Q: The target is a cupin domain-containing protein from Rhodobacter capsulatus.

Target sequence: MHGFVGPIERLTKDNDAFRSPLFGTAQMDLTLFSLRRKDSLGAGERSACDQFLRIVTGKGRMTIGATTFRVGARDAILIPAGMGFTLHNIGRKRLRVYAVQAHGAAAPAAEAGGRAAAARASTERARQDMISEGGPADLSTP

Starting minibinder: SEDRERIIELVRYAMGQFTVERGHGYLDRAIAVAKRMGDEELVKALEEAKRALTEDPKGYKEALKAAREIIEELEA

Predicted structure:
Amino acid sequence: MHGFVGPIERLTKDNDAFRSPLFGTAQMDLTLFSLRRKDSLGAGERSACDQFLRIVTGKGRMTIGATTFRVGARDAILIPAGMGFTLHNIGRKRLRVYAVQAHGAAAPAAEAGGRAAAARASTERARQDMISEGGPADLSTP
Amino acid sequence: SEDRERIIELVRYAMGQFTVERGHGYLDRAIAVAKRMGDEELVKALEEAKRALTEDPKGYKEALKAAREIIEELEA
């Protein structure tokens, strides 16, 4: 019913929870991650659908399949369905990320992460006019 | 076996979810399959992985370890 519009980079920078669901629909989750030193996300597990991550602050090592990348602030990461990944914090400060995971029609239902709360958050932040992500990384982005 | 392969797939999908609730959803499906198999030890292992899968990084790591052990057992 309601969408989400918000200052995603500020929300990500302010998040200290390892995993913080921000907004979800039947087919997508928008989740914030904050990885301390020694924290990792993923361990080669794959998803049935595509995943997008955006590094906001910090330095990481991203392994997708057999290939390893160094990633840092402002990097976008697209992981095709069926590929495993591991993101490891290699910096001294928190690695702060927002991420979108797609889901198919047969996926388990998203929790109601507070539908009313999500609606309120979207309304409150609509005035900020933050339009950042809606899906996979766009090849046309800088 | 089809059931074992299905459980492996569901457990892998569960551990790849960015939210706990979707992860629990996949584990619930895996538990249902294990119950139909009558494998009580597998049911208990899957329920433990579900209980470990929480929002914090310690639970996440414990759930990953439990999931890997389940997959290894099923692939043996």

A: Every structure and outcome here is a computed prediction, not a laboratory measurement.

Q: What do the binder edits F18W and R22K do in the first step?

A: The design ranks far worse and has no reliable pose. Originally, the binder's loop residue Phe18 nestles among target Phe33, Leu53, Phe85 and Val100, while its Arg22, in helix 2, forms a salt bridge with target Asp29. Tryptophan may be too bulky, and lysine may miss arginine's hydrogen bonds. The start remains the current lead.

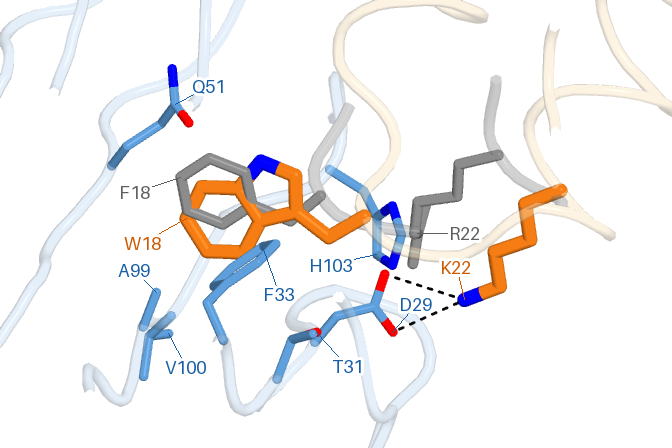
F18W and R22K near target Asp29, Phe33 and His103, with old side chains gray, new ones orange and target residues blue. Here and below, any dashes link polar atoms that lie close in one sampled model; the text goes by what most predictions agree on, which may be fewer bonds.

Q: What about G16S with E55D?

A: The predicted effect is positive, and both are kept. In helix 1, Ser16 retains glycine's backbone hydrogen bond to target Gln101 and adds bonds to target Ser47 and Gln51. In a binder loop, the shorter Asp55 preserves the salt bridge to target Arg19 and now also rests against it. Either edit could account for the gain.

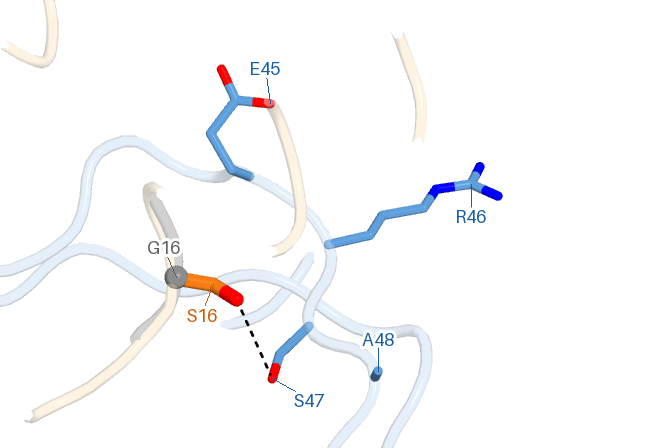
G16S beside target Glu45, Arg46, Ser47 and Ala48.

Q: And Y26F with Y60R?

A: They are predicted to be strongly deleterious, leaving the binder's placement uncertain. In the current lead, Tyr26 of helix 2 touches target Pro108, and Tyr60 of helix 4 lies against target Phe18 and Leu41. A charged arginine probably suits that greasy patch poorly.

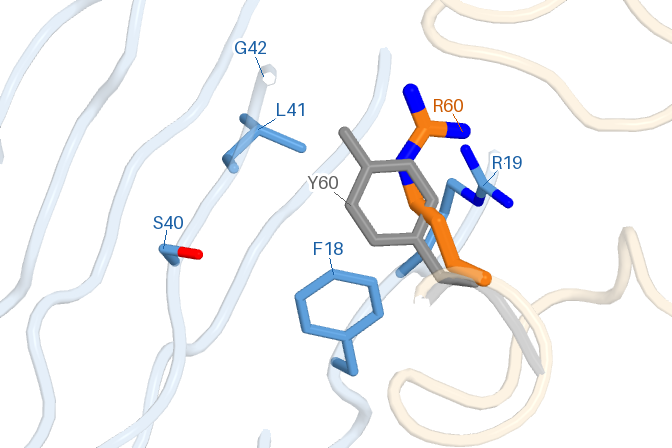
Y60R, overlaid on the earlier pose, near target Phe18, Leu41 and Gly42.

Q: How do V20Y and E21N, in helix 2, fare?

A: They rank worse. The binder's Tyr20 only grazes target Arg19, as valine does. Its Asn21 removes a negative charge near target Glu111 and settles against that residue. This looks helpful, so the contacts don't explain the decline.

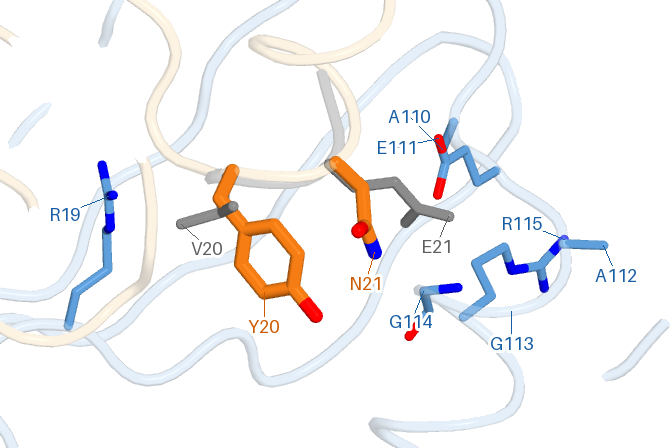
V20Y and E21N near target Arg19 and Glu111.

Q: What happens with F18V and T19S?

A: The variant is predicted to bind far worse, with no dependable pose. Both loop residues shrink. Valine probably cannot fill the target's hydrophobic pocket, and serine lacks the methyl group of binder Thr19, which sits against target Asp29.

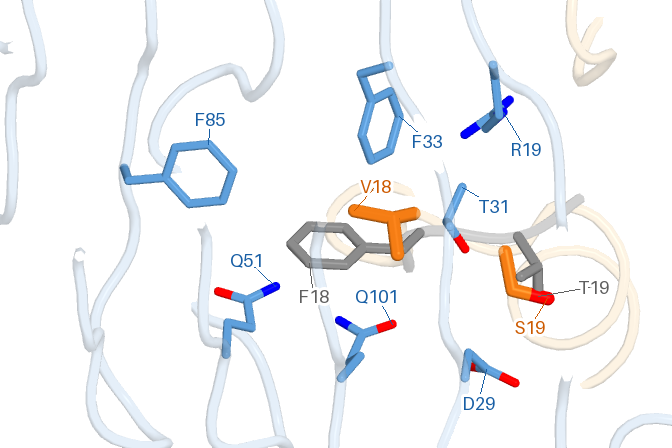
F18V and T19S, overlaid on the earlier pose, near target Asp29, Phe33 and Phe85.

Q: What about E21Y, Y26R and D55E?

A: The predicted effect is strongly negative, and no clear docking emerges. The binder loses the aromatic ring lying on target Pro108, gains one near target Glu111, and lengthens the acid paired with target Arg19. The starting binder docks with Glu55, which casts more suspicion on the other two edits.

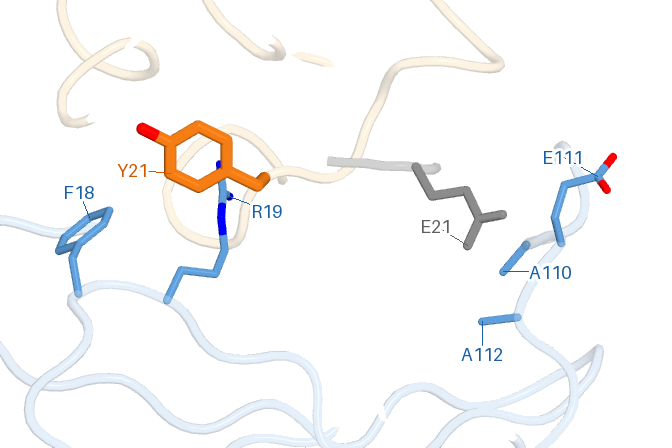
E21Y, overlaid on the earlier pose, near target Arg19 and Glu111.

Q: And E21L with Y60H?

A: This step ranks worse. Binder Leu21 replaces a charge repulsion with packing against target Glu111 and Ala118. Binder His60 keeps tyrosine's partners, including a hydrogen bond to the backbone of target Gly42. The smaller, more polar ring may cover the patch less well, but the contacts show no clear cause.

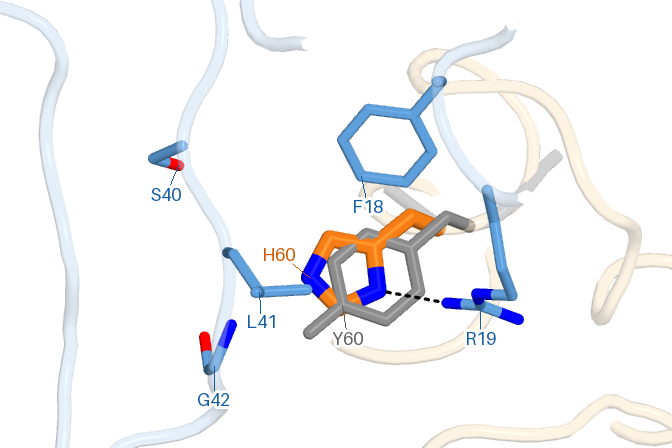
Y60H beside target Phe18, Leu41 and Gly42.

Q: What comes of Q17N, F18Y and R22L?

A: They are predicted to be highly deleterious, and the binder cannot be placed reliably. Its loop residue Gln17 has only glancing contacts to lose. However, Tyr18 would bring a hydroxyl into a largely nonpolar pocket, and Leu22 cannot form a salt bridge with target Asp29.

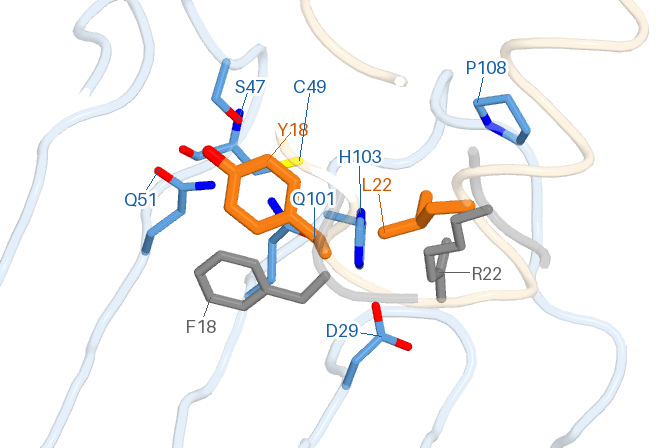
F18Y and R22L, overlaid on the earlier pose, near target Asp29, Gln51 and His103.

Q: How about R12K, F18D and R22S?

A: That design ranks far worse, again without a trustworthy pose. Lysine could preserve the salt bridge from binder Arg12, in helix 1, to target Glu45. The likelier costs are burying aspartate's charge in the pocket and losing the arginine that reaches target Asp29 and His103.

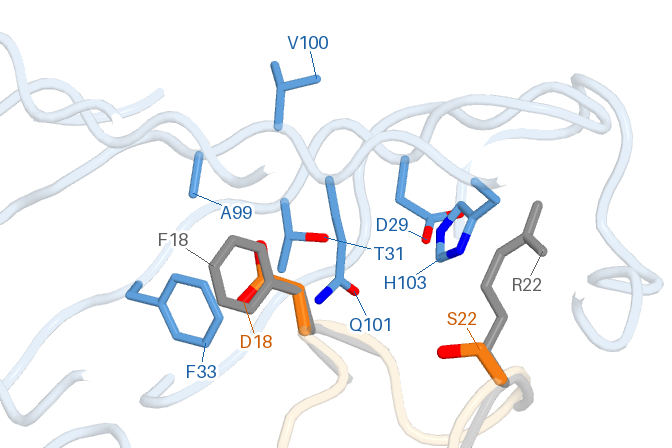
F18D and R22S, overlaid on the earlier pose, near target Asp29, Phe33 and His103.

Q: What do E9R and T19N do?

A: They are predicted to be beneficial and join the current lead. Arg9, in helix 1, makes no lasting target contact, just like the glutamate it replaces. Binder Asn19 touches target Asp29 more lightly than threonine does. A salt bridge appears between binder Lys61 and target Asp39, so the benefit may be indirect.

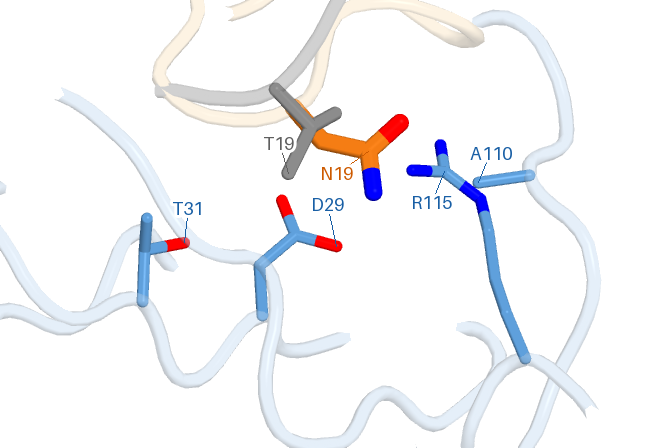
T19N near target Asp29, Thr31, Ala110 and Arg115.

Q: And Q17D, R29E and P57A?

A: The design is predicted to bind better, so all three carry forward. Binder Asp17 trades a backbone bond to target Arg19 for packing against target Gln101. In helix 2, Glu29 gives up arginine's contacts with target Ala106 and Pro108, while Ala57, in helix 4, touches target Phe18 as proline does. The pose shifts, and binder Ser16 now bonds to the backbone of target Arg46 and Ser47. No single edit can take the credit.

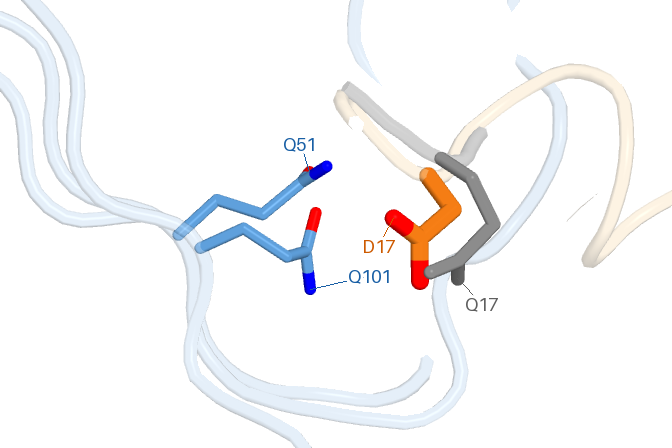
Q17D near target Gln51 and Gln101, with the old binder overlaid on the new pose.

Q: What about F18V with L53W?

A: The predicted effect is strongly negative. In a shifted pose, binder Val18 reaches target Phe33 and Leu41 but misses the rest of phenylalanine's pocket, suggesting it is too small. The binder's loop residue Trp53 finds no stable partner, where leucine brushes target Arg19.

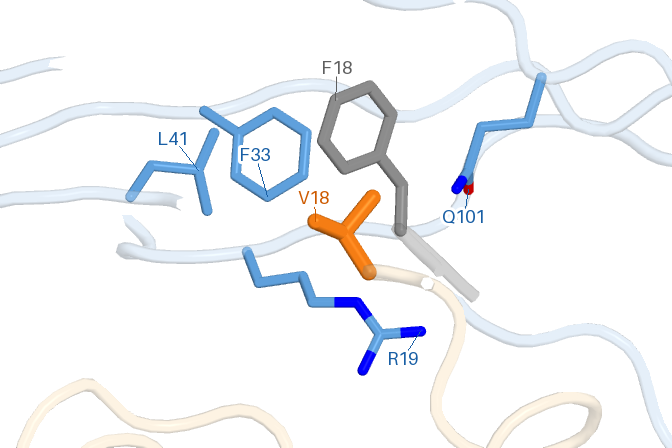
F18V near target Phe33 and Leu41, with the old binder overlaid on the new pose.

Q: How do R22H and D55I compare with the current lead?

A: They rank worse. The binder moves, with His22 still against target His103 and Ile55 against target Arg19 and Pro21. Both positions lose their salt bridges, which suggests that packing alone cannot replace charge pairing here.

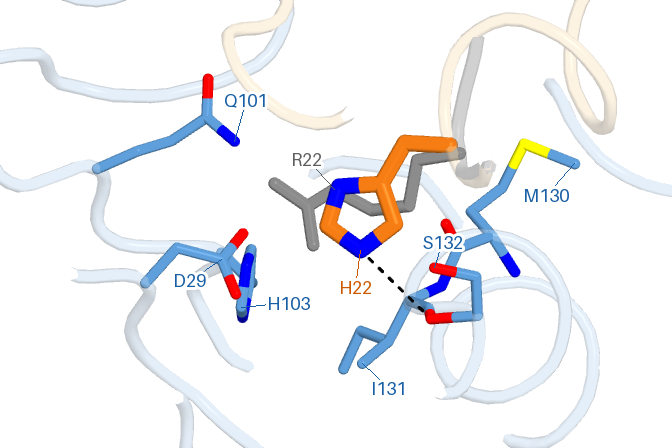
R22H near target Asp29 and His103, with the old binder overlaid on the new pose.

Q: And N19H with D55S?

A: The pair is predicted to be deleterious. Binder His19 gains closer contact with target Asp29. Binder Ser55 keeps the backbone bond to target Arg19 but loses aspartate's salt bridge and packing, plausibly the greater cost.

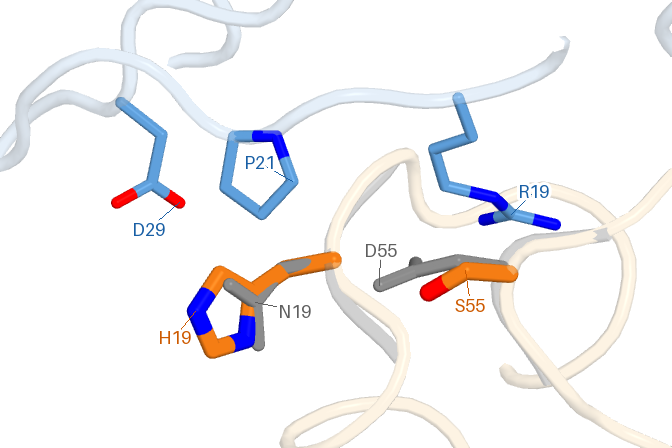
N19H and D55S near target Arg19, Pro21 and Asp29.

Q: What follows from R22L, E29S and L53Y?

A: The variant is predicted to bind far worse. Binder Leu22 still touches target His103, but forfeits the hydrogen bond to it and the salt bridge to target Asp29. The binder's Ser29 only skims target Ala110, and a new hydrogen bond from its Tyr53 to target Arg19 apparently cannot compensate.

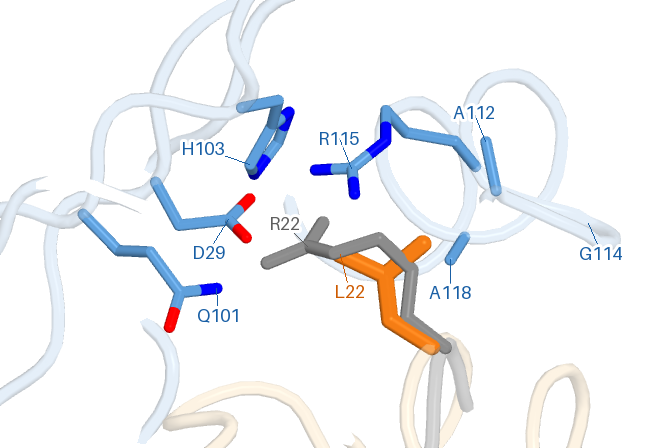
R22L near target Asp29, His103 and Arg115, with the old binder overlaid on the new pose.

Q: What about S16G and A57P, which restore starting residues?

A: They rank far worse. Binder Gly16 keeps a backbone bond to target Gln51 but loses serine's hold on the target loop from Glu45 to Ser47, and the pose shifts. Binder Pro57 touches target Phe18 just as alanine does, so the missing serine seems the likelier cause, though it is not isolated.

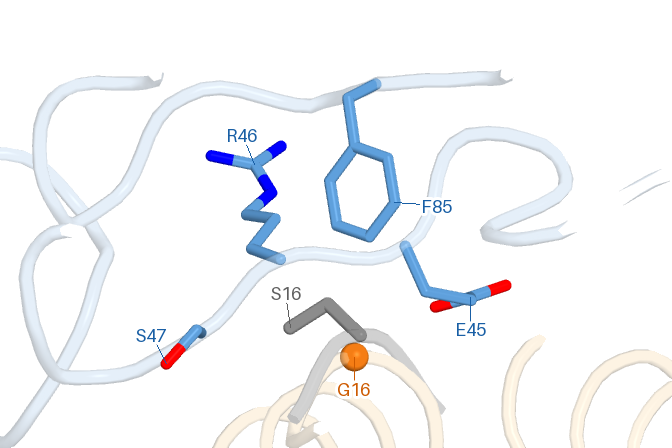
S16G beside target Glu45, Arg46 and Ser47.

Q: And F18I, Y60M and L64F?

A: The predicted effect is strongly negative, with no convincing pose. The binder loses the rings that fill the pocket and cover target Phe18 and Leu41, and aliphatic replacements may fit less well. Its Phe64, in helix 4, might also crowd target Ala43, which leucine touches.

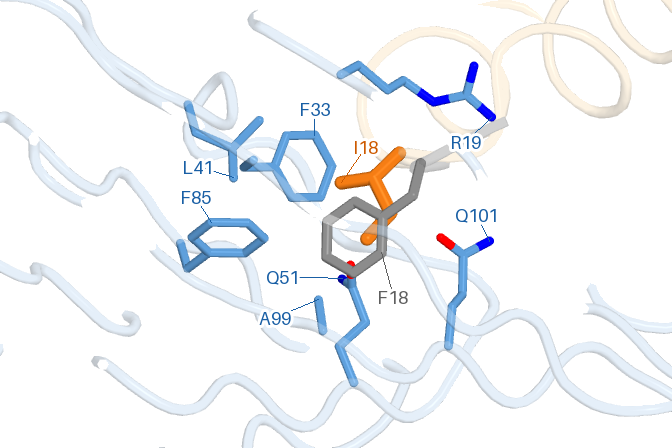
F18I among target Phe33, Leu41, Phe85 and Ala99.

Q: Which design is best overall?

A: The one carrying E9R, G16S, Q17D, T19N, R29E, E55D and P57A. It ranks far better than the start, and its interface is predicted with confidence.

Final sequence: SEDRERIIRLVRYAMSDFNVERGHGYLDEAIAVAKRMGDEELVKALEEAKRALTDDAKGYKEALKAAREIIEELEA

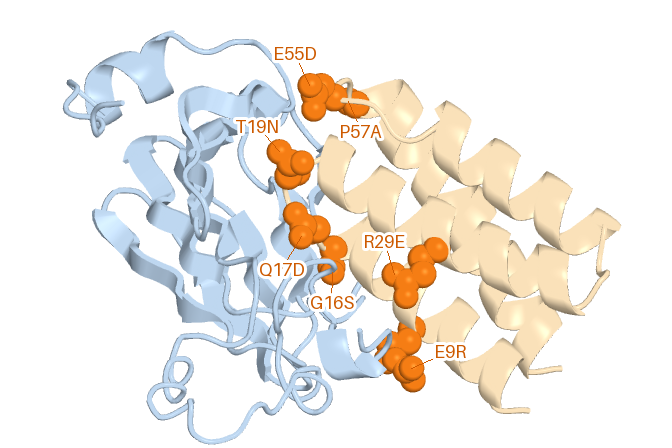
The final complex, with the target pale blue, the binder pale orange and side chains that differ from the start as orange spheres.

Q: What does this target want from a binder?

A: The predictions favor phenylalanine at binder position 18, filling the pocket around target Phe33, Leu53, Phe85, Ala99 and Val100. Around it, they favor complementary charges: binder Arg22 for target Asp29, and binder Asp55 for target Arg19. The best design also pairs its Arg12 with target Glu45. A small hydrogen-bonding serine at binder position 16 suits the target loop around Ser47, and tyrosine at binder position 60 suits target Phe18, Leu41 and Gly42.

The predictions disfavor replacing the binder's Phe18, even with another aromatic, substituting its Arg22 or Tyr60, removing the charge of its Asp55, or returning its Ser16 to glycine. Because every step combines edits, these preferences are inferences from recurring patterns and modelled contacts.